# Designing a minibinder against a DUF167 protein

The target is a DUF167 domain-containing protein from Candidatus Saccharibacteria.

Target sequence: MRITVYLKPGSKRGDMVVENADGSLTIFTKEPAIDGRANAAAIQLAAAHMGVAKTRVVLLRGRTARRKVFEISD

Starting binder sequence: HRSEEEEEFEEIARIILQRIEAATELAALRRIYRFSQEVLRVGRFSESEKRVIRALIRMAEEKMREVRRRRQ

Here is the predicted structure of the unmutated complex.
């Protein structure tokens, strides 16, 4: 399964997952966009939101972009 | 002079409103209601921003009542 994620790093409001009307996610994280920290936080937050193990969530596209595609493996 | 924090709040509020407006079934509205309460609980919002989120929660509640009436 693939989901679109819009990542907002460096949030002063803390970590939050907001489900958009179209089924994509907007993920806010306090982690900065440095050394993959924001991406790692987004993976963990998406996994928690979906109720799946973190290892089932893979960043497919958008490693350096705000708009990302995650894959949830079986 | 809108800060990044104000832009984040406006985006969150807009997303919640759009979900309420798009929802046509009670199950979807219950998900939005619970989600909005969680946002209010865990988010670090000002009192004025909390009032906006509470108004959105009220809108979801009102729409749930409307949907339940149509199922009688």

Every structure and every effect on binding described here comes from a predictive model's assessment of the interface, not from measurement.

## Helix 2 and the adjoining loop

Round 1 pairs p.Val39Ile with p.Val42Ile in the binder's helix 2. Val39 rests against target Met16, while Val42 has no lasting contact with the target. The pair is predicted to be strongly beneficial and becomes the baseline. Ile39 still meets target Met16, Ile42 finds no consistent partner, and binder Glu8 gains contact with target Arg13. An extra carbon on each side chain may fill out the hydrophobic surface near the methionine, although neither mutation can be credited alone.

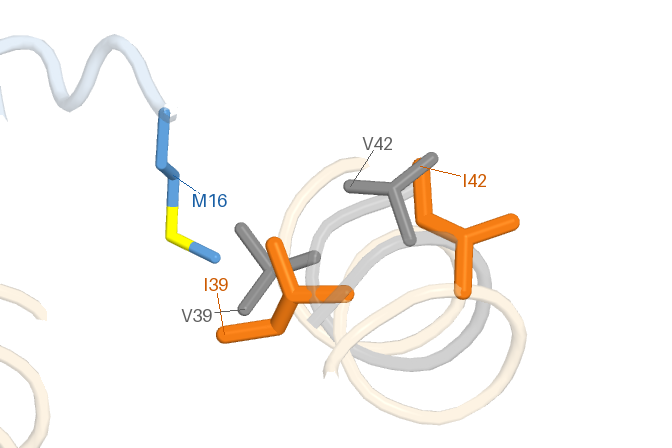
The p.Val39Ile and p.Val42Ile mutations near target Met16, with old side chains in gray, new ones in orange and the target in blue. Here and below, any dashes link polar atoms that lie close in one sampled model; the discussion ignores those that don't recur across predictions.

Round 2 makes p.Arg44Asn in the following loop, where binder Arg44 lies against target Arg13 and hydrogen-bonds to it through its own backbone. The prediction is neutral, and the baseline stands. Asn44 gives up the packing but keeps the hydrogen bond, suggesting that the long side chain is dispensable.

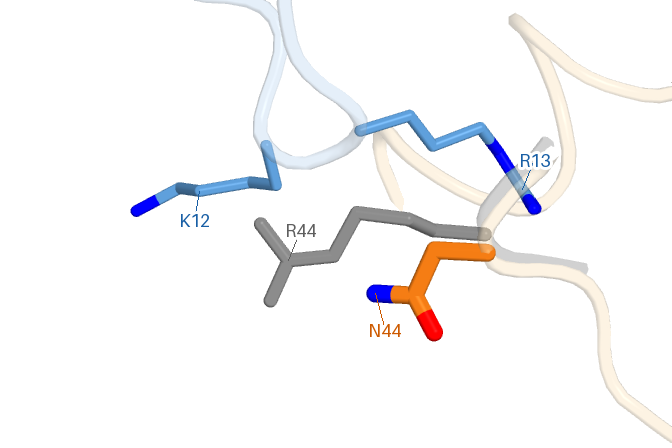
The p.Arg44Asn mutation beside target Lys12 and Arg13.

Round 3 combines p.Ala13Val in helix 1 with p.Phe35Met in helix 2. Binder Ala13 has no regular target partner, whereas Phe35 sits on target Val18. This design is superior by the score, and both mutations are carried forward. Val13 remains out of contact, but Met35 reaches target Val18 and Glu19. Binder Arg31 gains a salt bridge to that glutamate, binder Ile15 meets target Asn20, Ile39 shifts from target Met16 to Val18, and binder Glu8 leaves target Arg13. Flexible methionine may let the helix settle against the target's strand, though a contribution from Val13 cannot be excluded.

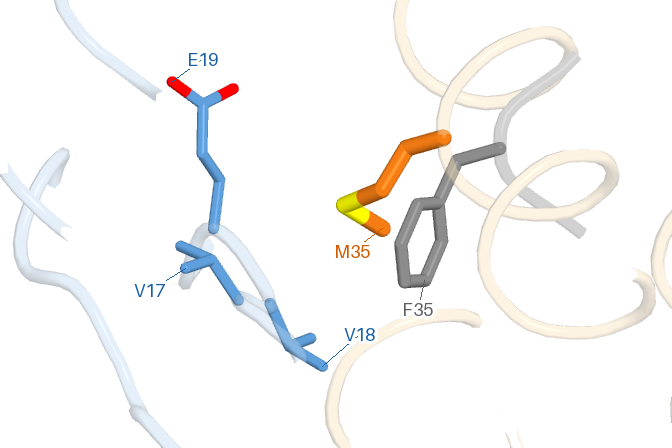
The p.Phe35Met mutation with target Val17, Val18 and Glu19.

## Helix 1 and the surroundings of target Arg13

Round 4 introduces p.Gln18Arg at a helix 1 position that does not steadily engage the target. The mutation is predicted to be neutral and is set aside. Arg18 only grazes target Ala21, whose methyl group offers no partner for a positive charge.

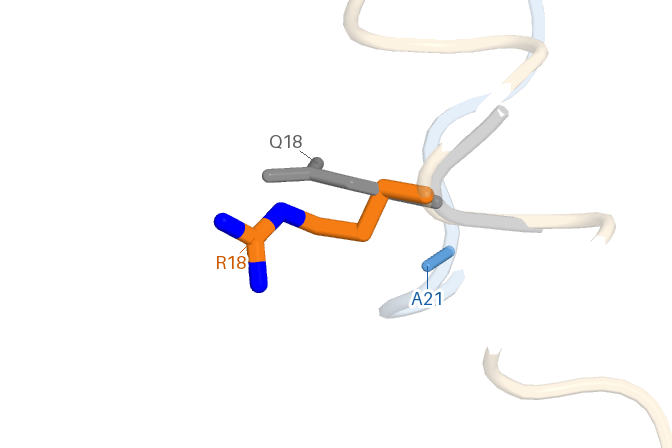
The p.Gln18Arg mutation near target Ala21.

Round 5 makes p.Ser3Thr near the binder's N terminus, where serine has no persistent target contact. By the score nothing much changes, so Ser3 stays. Threonine is equally unengaged, which probably explains why its added methyl group matters so little.

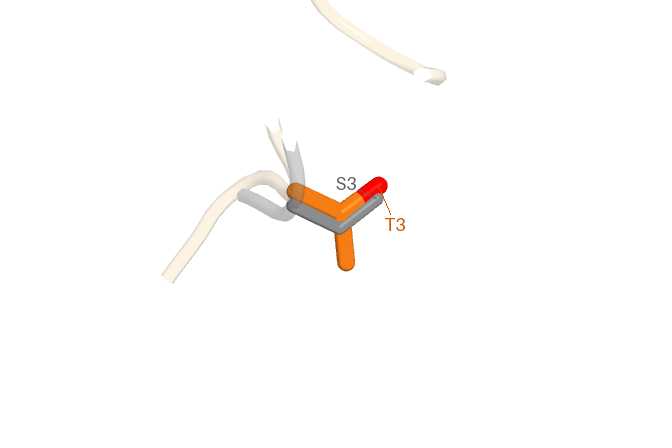
The p.Ser3Thr mutation, with no target residue near enough to draw.

Round 6 replaces two aromatic residues through p.Phe9Ile and p.Phe45Ile. Phe9 in helix 1 brushes target Arg13, and Phe45 in the loop lies against target Arg13 and Met16. The result is far inferior by the score and is discarded. Both isoleucines only skim target Arg13. Binder Ile39 also loses target Val18, and the hydrogen bond between the backbones of binder Arg44 and target Arg13 disappears. A smaller, branched side chain probably cannot span the surface that Phe45 covers, but position 9 may share responsibility.

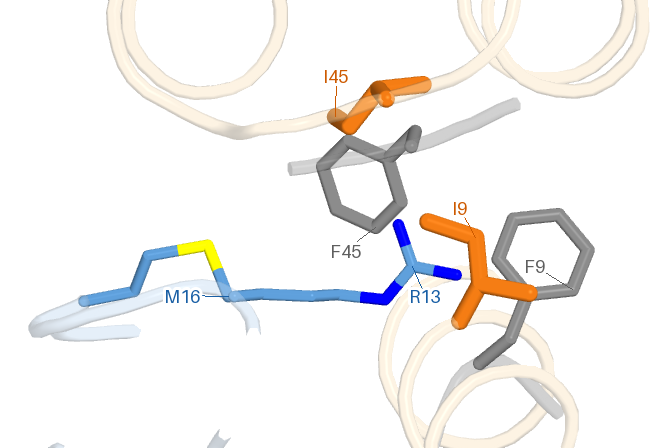
The p.Phe45Ile and p.Phe9Ile mutations with target Arg13 and Met16.

Round 7 joins p.Glu11Ile in helix 1 to p.Ala28Glu in helix 2. Glu11 forms a salt bridge with target Lys8, while Ala28 has no stable partner. Together they are predicted to be neutral, and neither is kept. Ile11 scarcely reaches the lysine, Glu28 stays unengaged, and binder Arg31 loses its bridge to target Glu19. Neither salt bridge appears essential, perhaps because water competes well for these charges.

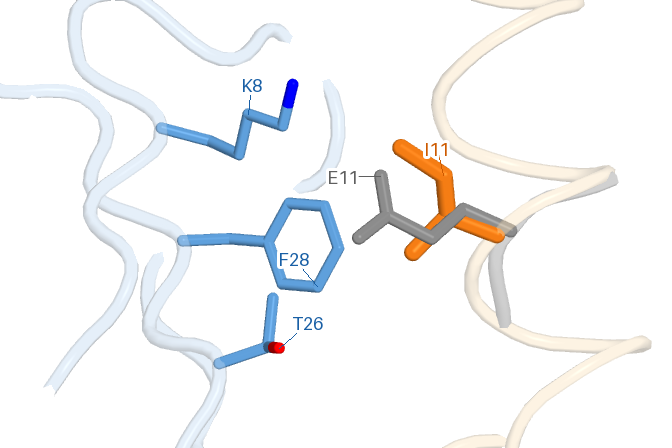
The p.Glu11Ile mutation with target Lys8, Thr26 and Phe28.

Round 8 applies p.Glu4Gln at the start of helix 1, where glutamate makes no sustained target contact. The mutation is predicted to be beneficial and enters the baseline. Gln4 hydrogen-bonds to the backbone of target Pro9. The likely reason is that an amide can donate a hydrogen bond to a backbone carbonyl, which a charged carboxylate cannot do.

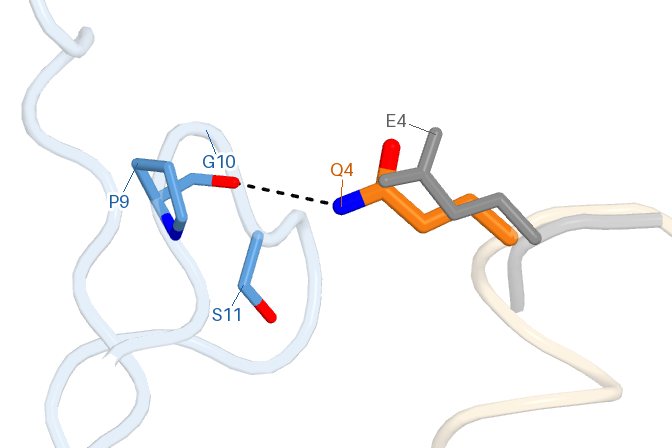
The p.Glu4Gln mutation beside target Pro9, Gly10 and Ser11.

Round 9 tests p.Phe45Asp alone, replacing the ring that contacts target Arg13 and Met16. The predicted effect is strongly deleterious, so Phe45 remains. Asp45 forms a salt bridge with the arginine but abandons the methionine. Binder Glu5 loses its backbone hydrogen bond to target Arg13, and target Glu19 loses both its bridge to binder Arg19 and its contact with binder Met35. New packing by binder Glu8 and Ile12 does not compensate. Broad nonpolar coverage seems to matter more here than complementary charge.

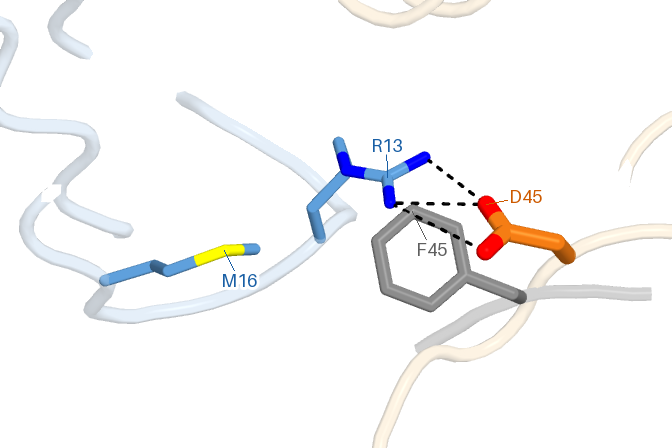
The p.Phe45Asp mutation with target Arg13 and Met16.

Round 10 couples p.Glu11Asp with p.Arg30Tyr. Glu11 pairs with target Lys8, and binder Arg30 in helix 2 has no regular target contact. The design is about level with the baseline by the score and is not adopted. The shorter Asp11 preserves the salt bridge, and Tyr30 adds no contact. Binder Arg19 loses its bridge to target Glu19, so that charge pair also seems expendable.

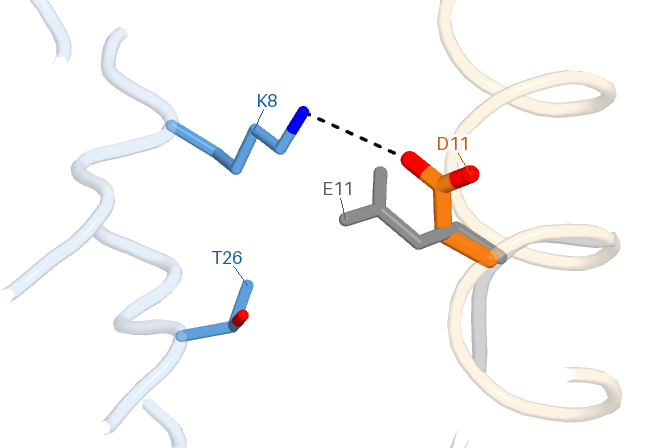
The p.Glu11Asp mutation near target Lys8 and Thr26.

## Contacts along the target's loop and strands

Round 11 brings together p.Glu8Ser and p.Arg44Phe. Glu8 in helix 1 hydrogen-bonds to target Ser11 and leans on target Phe28, while binder Arg44 holds target Arg13 through packing and backbone bonds. The combination is predicted to be deleterious and is dropped. Ser8 still touches target Phe28 but bonds to target Arg13 instead of Ser11. Phe44 preserves the loop contacts and adds target Gly14, while binder Ile15 loses target Asn20. Shortening residue 8 is a plausible cause, though this round does not isolate it.

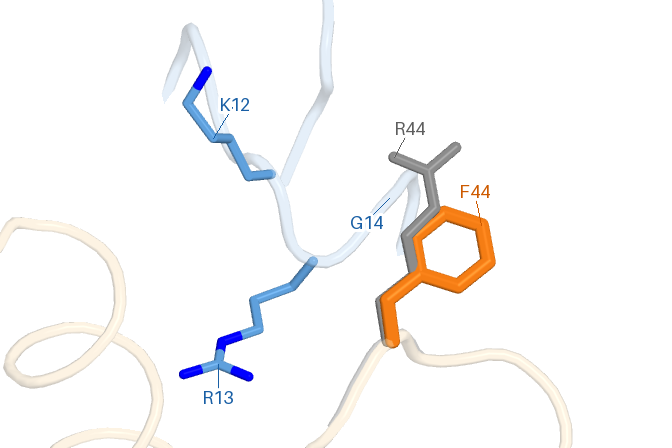
The p.Arg44Phe mutation with target Lys12, Arg13 and Gly14.

Round 12 introduces p.Glu5Asp and p.Arg44Asp. Both original residues bond to target Arg13 through their backbones, with Glu5 also resting on target Lys12 and binder Arg44 on Arg13 itself. The variant is inferior by the score, leaving the baseline unchanged. The backbone bonds survive and binder Glu8 gains packing against target Ser11, but Asp5 no longer reaches the lysine. That loss may explain the decline, although an acid at position 44 could carry a cost that the contacts do not reveal.

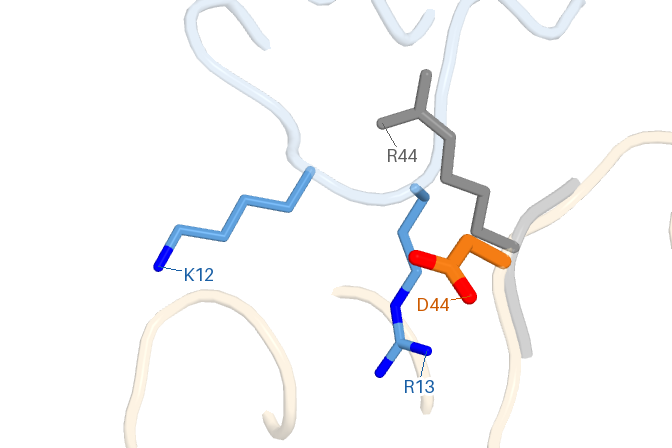
The p.Arg44Asp mutation beside target Lys12 and Arg13.

Round 13 combines p.Glu11Ile with p.Arg19Gln, both in helix 1. Glu11 bridges to target Lys8. Binder Arg19 lies along target Glu19, Asn20 and Ala21, engaging both the backbone and the charge of that glutamate. The prediction is deleterious, and the pair is rejected. Ile11 only brushes target Lys8 and Phe28. Gln19 keeps the hydrogen bond but loses its packing and salt bridge with target Glu19. Since Ile11 and the loss of this bridge each occur in a neutral round, the cost may lie in the reduced packing or in several small losses together.

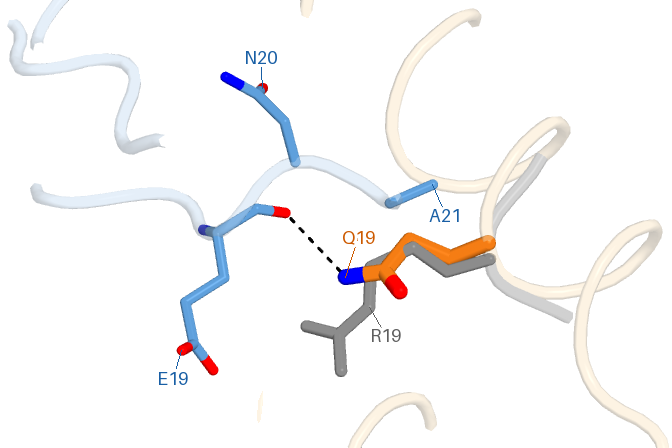
The p.Arg19Gln mutation with target Glu19, Asn20 and Ala21.

Round 14 makes p.Glu5His and p.Phe45Gln. Glu5 contacts target Lys12 and Arg13, and Phe45 covers target Arg13 and Met16. By the score this design is far inferior, and the baseline holds. Both new side chains hydrogen-bond to target Arg13, which also gains contacts with binder Glu8 and Phe9. However, His5 leaves the lysine, Gln45 leaves the methionine, binder Arg44 loses a backbone bond, and binder Arg19 loses its salt bridge. As in round 9, polar contacts apparently cannot replace the ring, although His5 may add to the penalty.

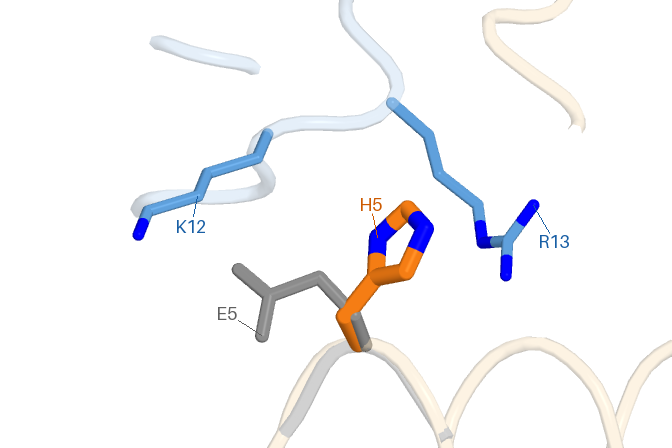
The p.Glu5His mutation beside target Lys12 and Arg13.

Round 15 places two valines in helix 1, p.Glu8Val and p.Ile15Val. Glu8 contacts target Ser11 and Phe28, and Ile15 spans target Val18 and Asn20. The pair is predicted to be strongly deleterious and is not retained. Val8 meets target Arg13 and Phe28 but cannot hydrogen-bond to the serine. Val15 reaches only target Val18, which binder Ile39 no longer touches. The lost polar bond and the thinner packing may both contribute.

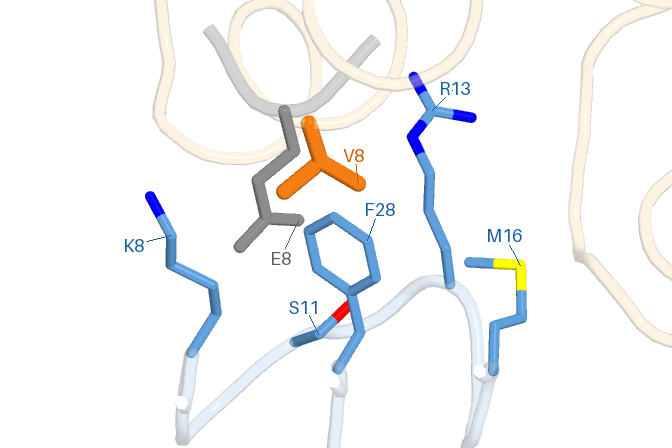
The p.Glu8Val mutation among target Lys8, Ser11, Arg13, Met16 and Phe28.

Round 16 examines p.Glu11Asp alone, shortening the partner of target Lys8. Its predicted effect is neutral, so Glu11 stays. Aspartate maintains the salt bridge, probably because the flexible lysine accommodates either length.

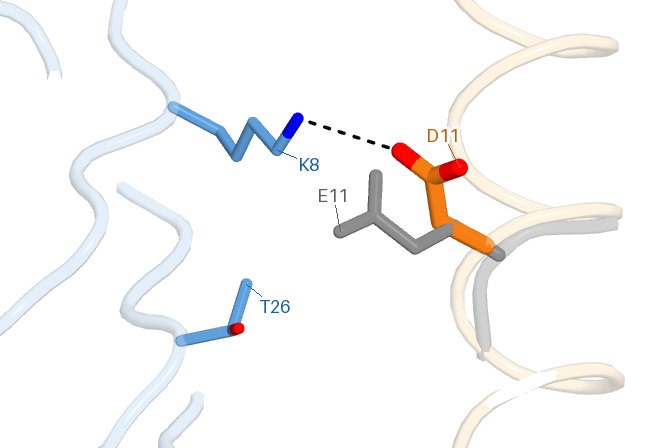
The p.Glu11Asp mutation with target Lys8 and Thr26.

## The whole interface

The best design is the baseline from round 8, carrying p.Glu4Gln, p.Ala13Val, p.Phe35Met, p.Val39Ile and p.Val42Ile. It is far superior to the start by the score, and its interface is predicted with confidence.

Final binder sequence: HRSQEEEEFEEIVRIILQRIEAATELAALRRIYRMSQEILRIGRFSESEKRVIRALIRMAEEKMREVRRRRQ

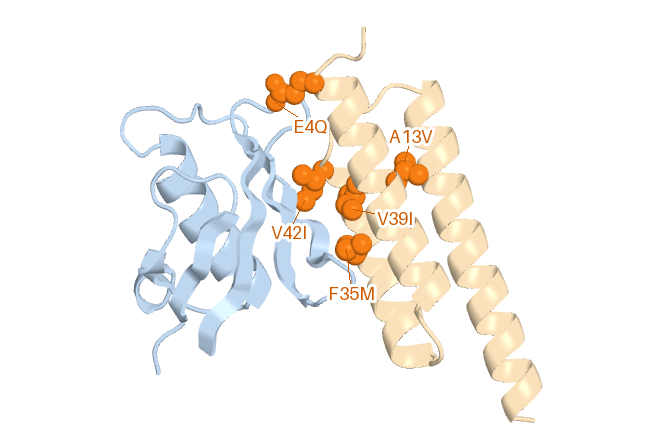
The final complex, with the target in pale blue, the binder in pale orange and the side chains that differ from the start as orange spheres.

The predictions favor a binder that covers target Met16, Val18 and Phe28 with sizeable nonpolar side chains, here Ile12, Ile15, Met35, Ile39, Ile42 and Phe45. The clearest preference is for phenylalanine at position 45, spanning target Arg13 and Met16. Around this patch, they favor a hydrogen-bond donor at binder position 4 and, on evidence from paired mutations, glutamates at 5 and 8 and arginine at 19. Position 44 appears to work largely through its backbone, while position 11 tolerates either acid and possibly isoleucine. The changes to avoid are shortening the side chains at 5, 8, 15 and 19 and, above all, trading the ring at 45 for a polar or charged partner of target Arg13.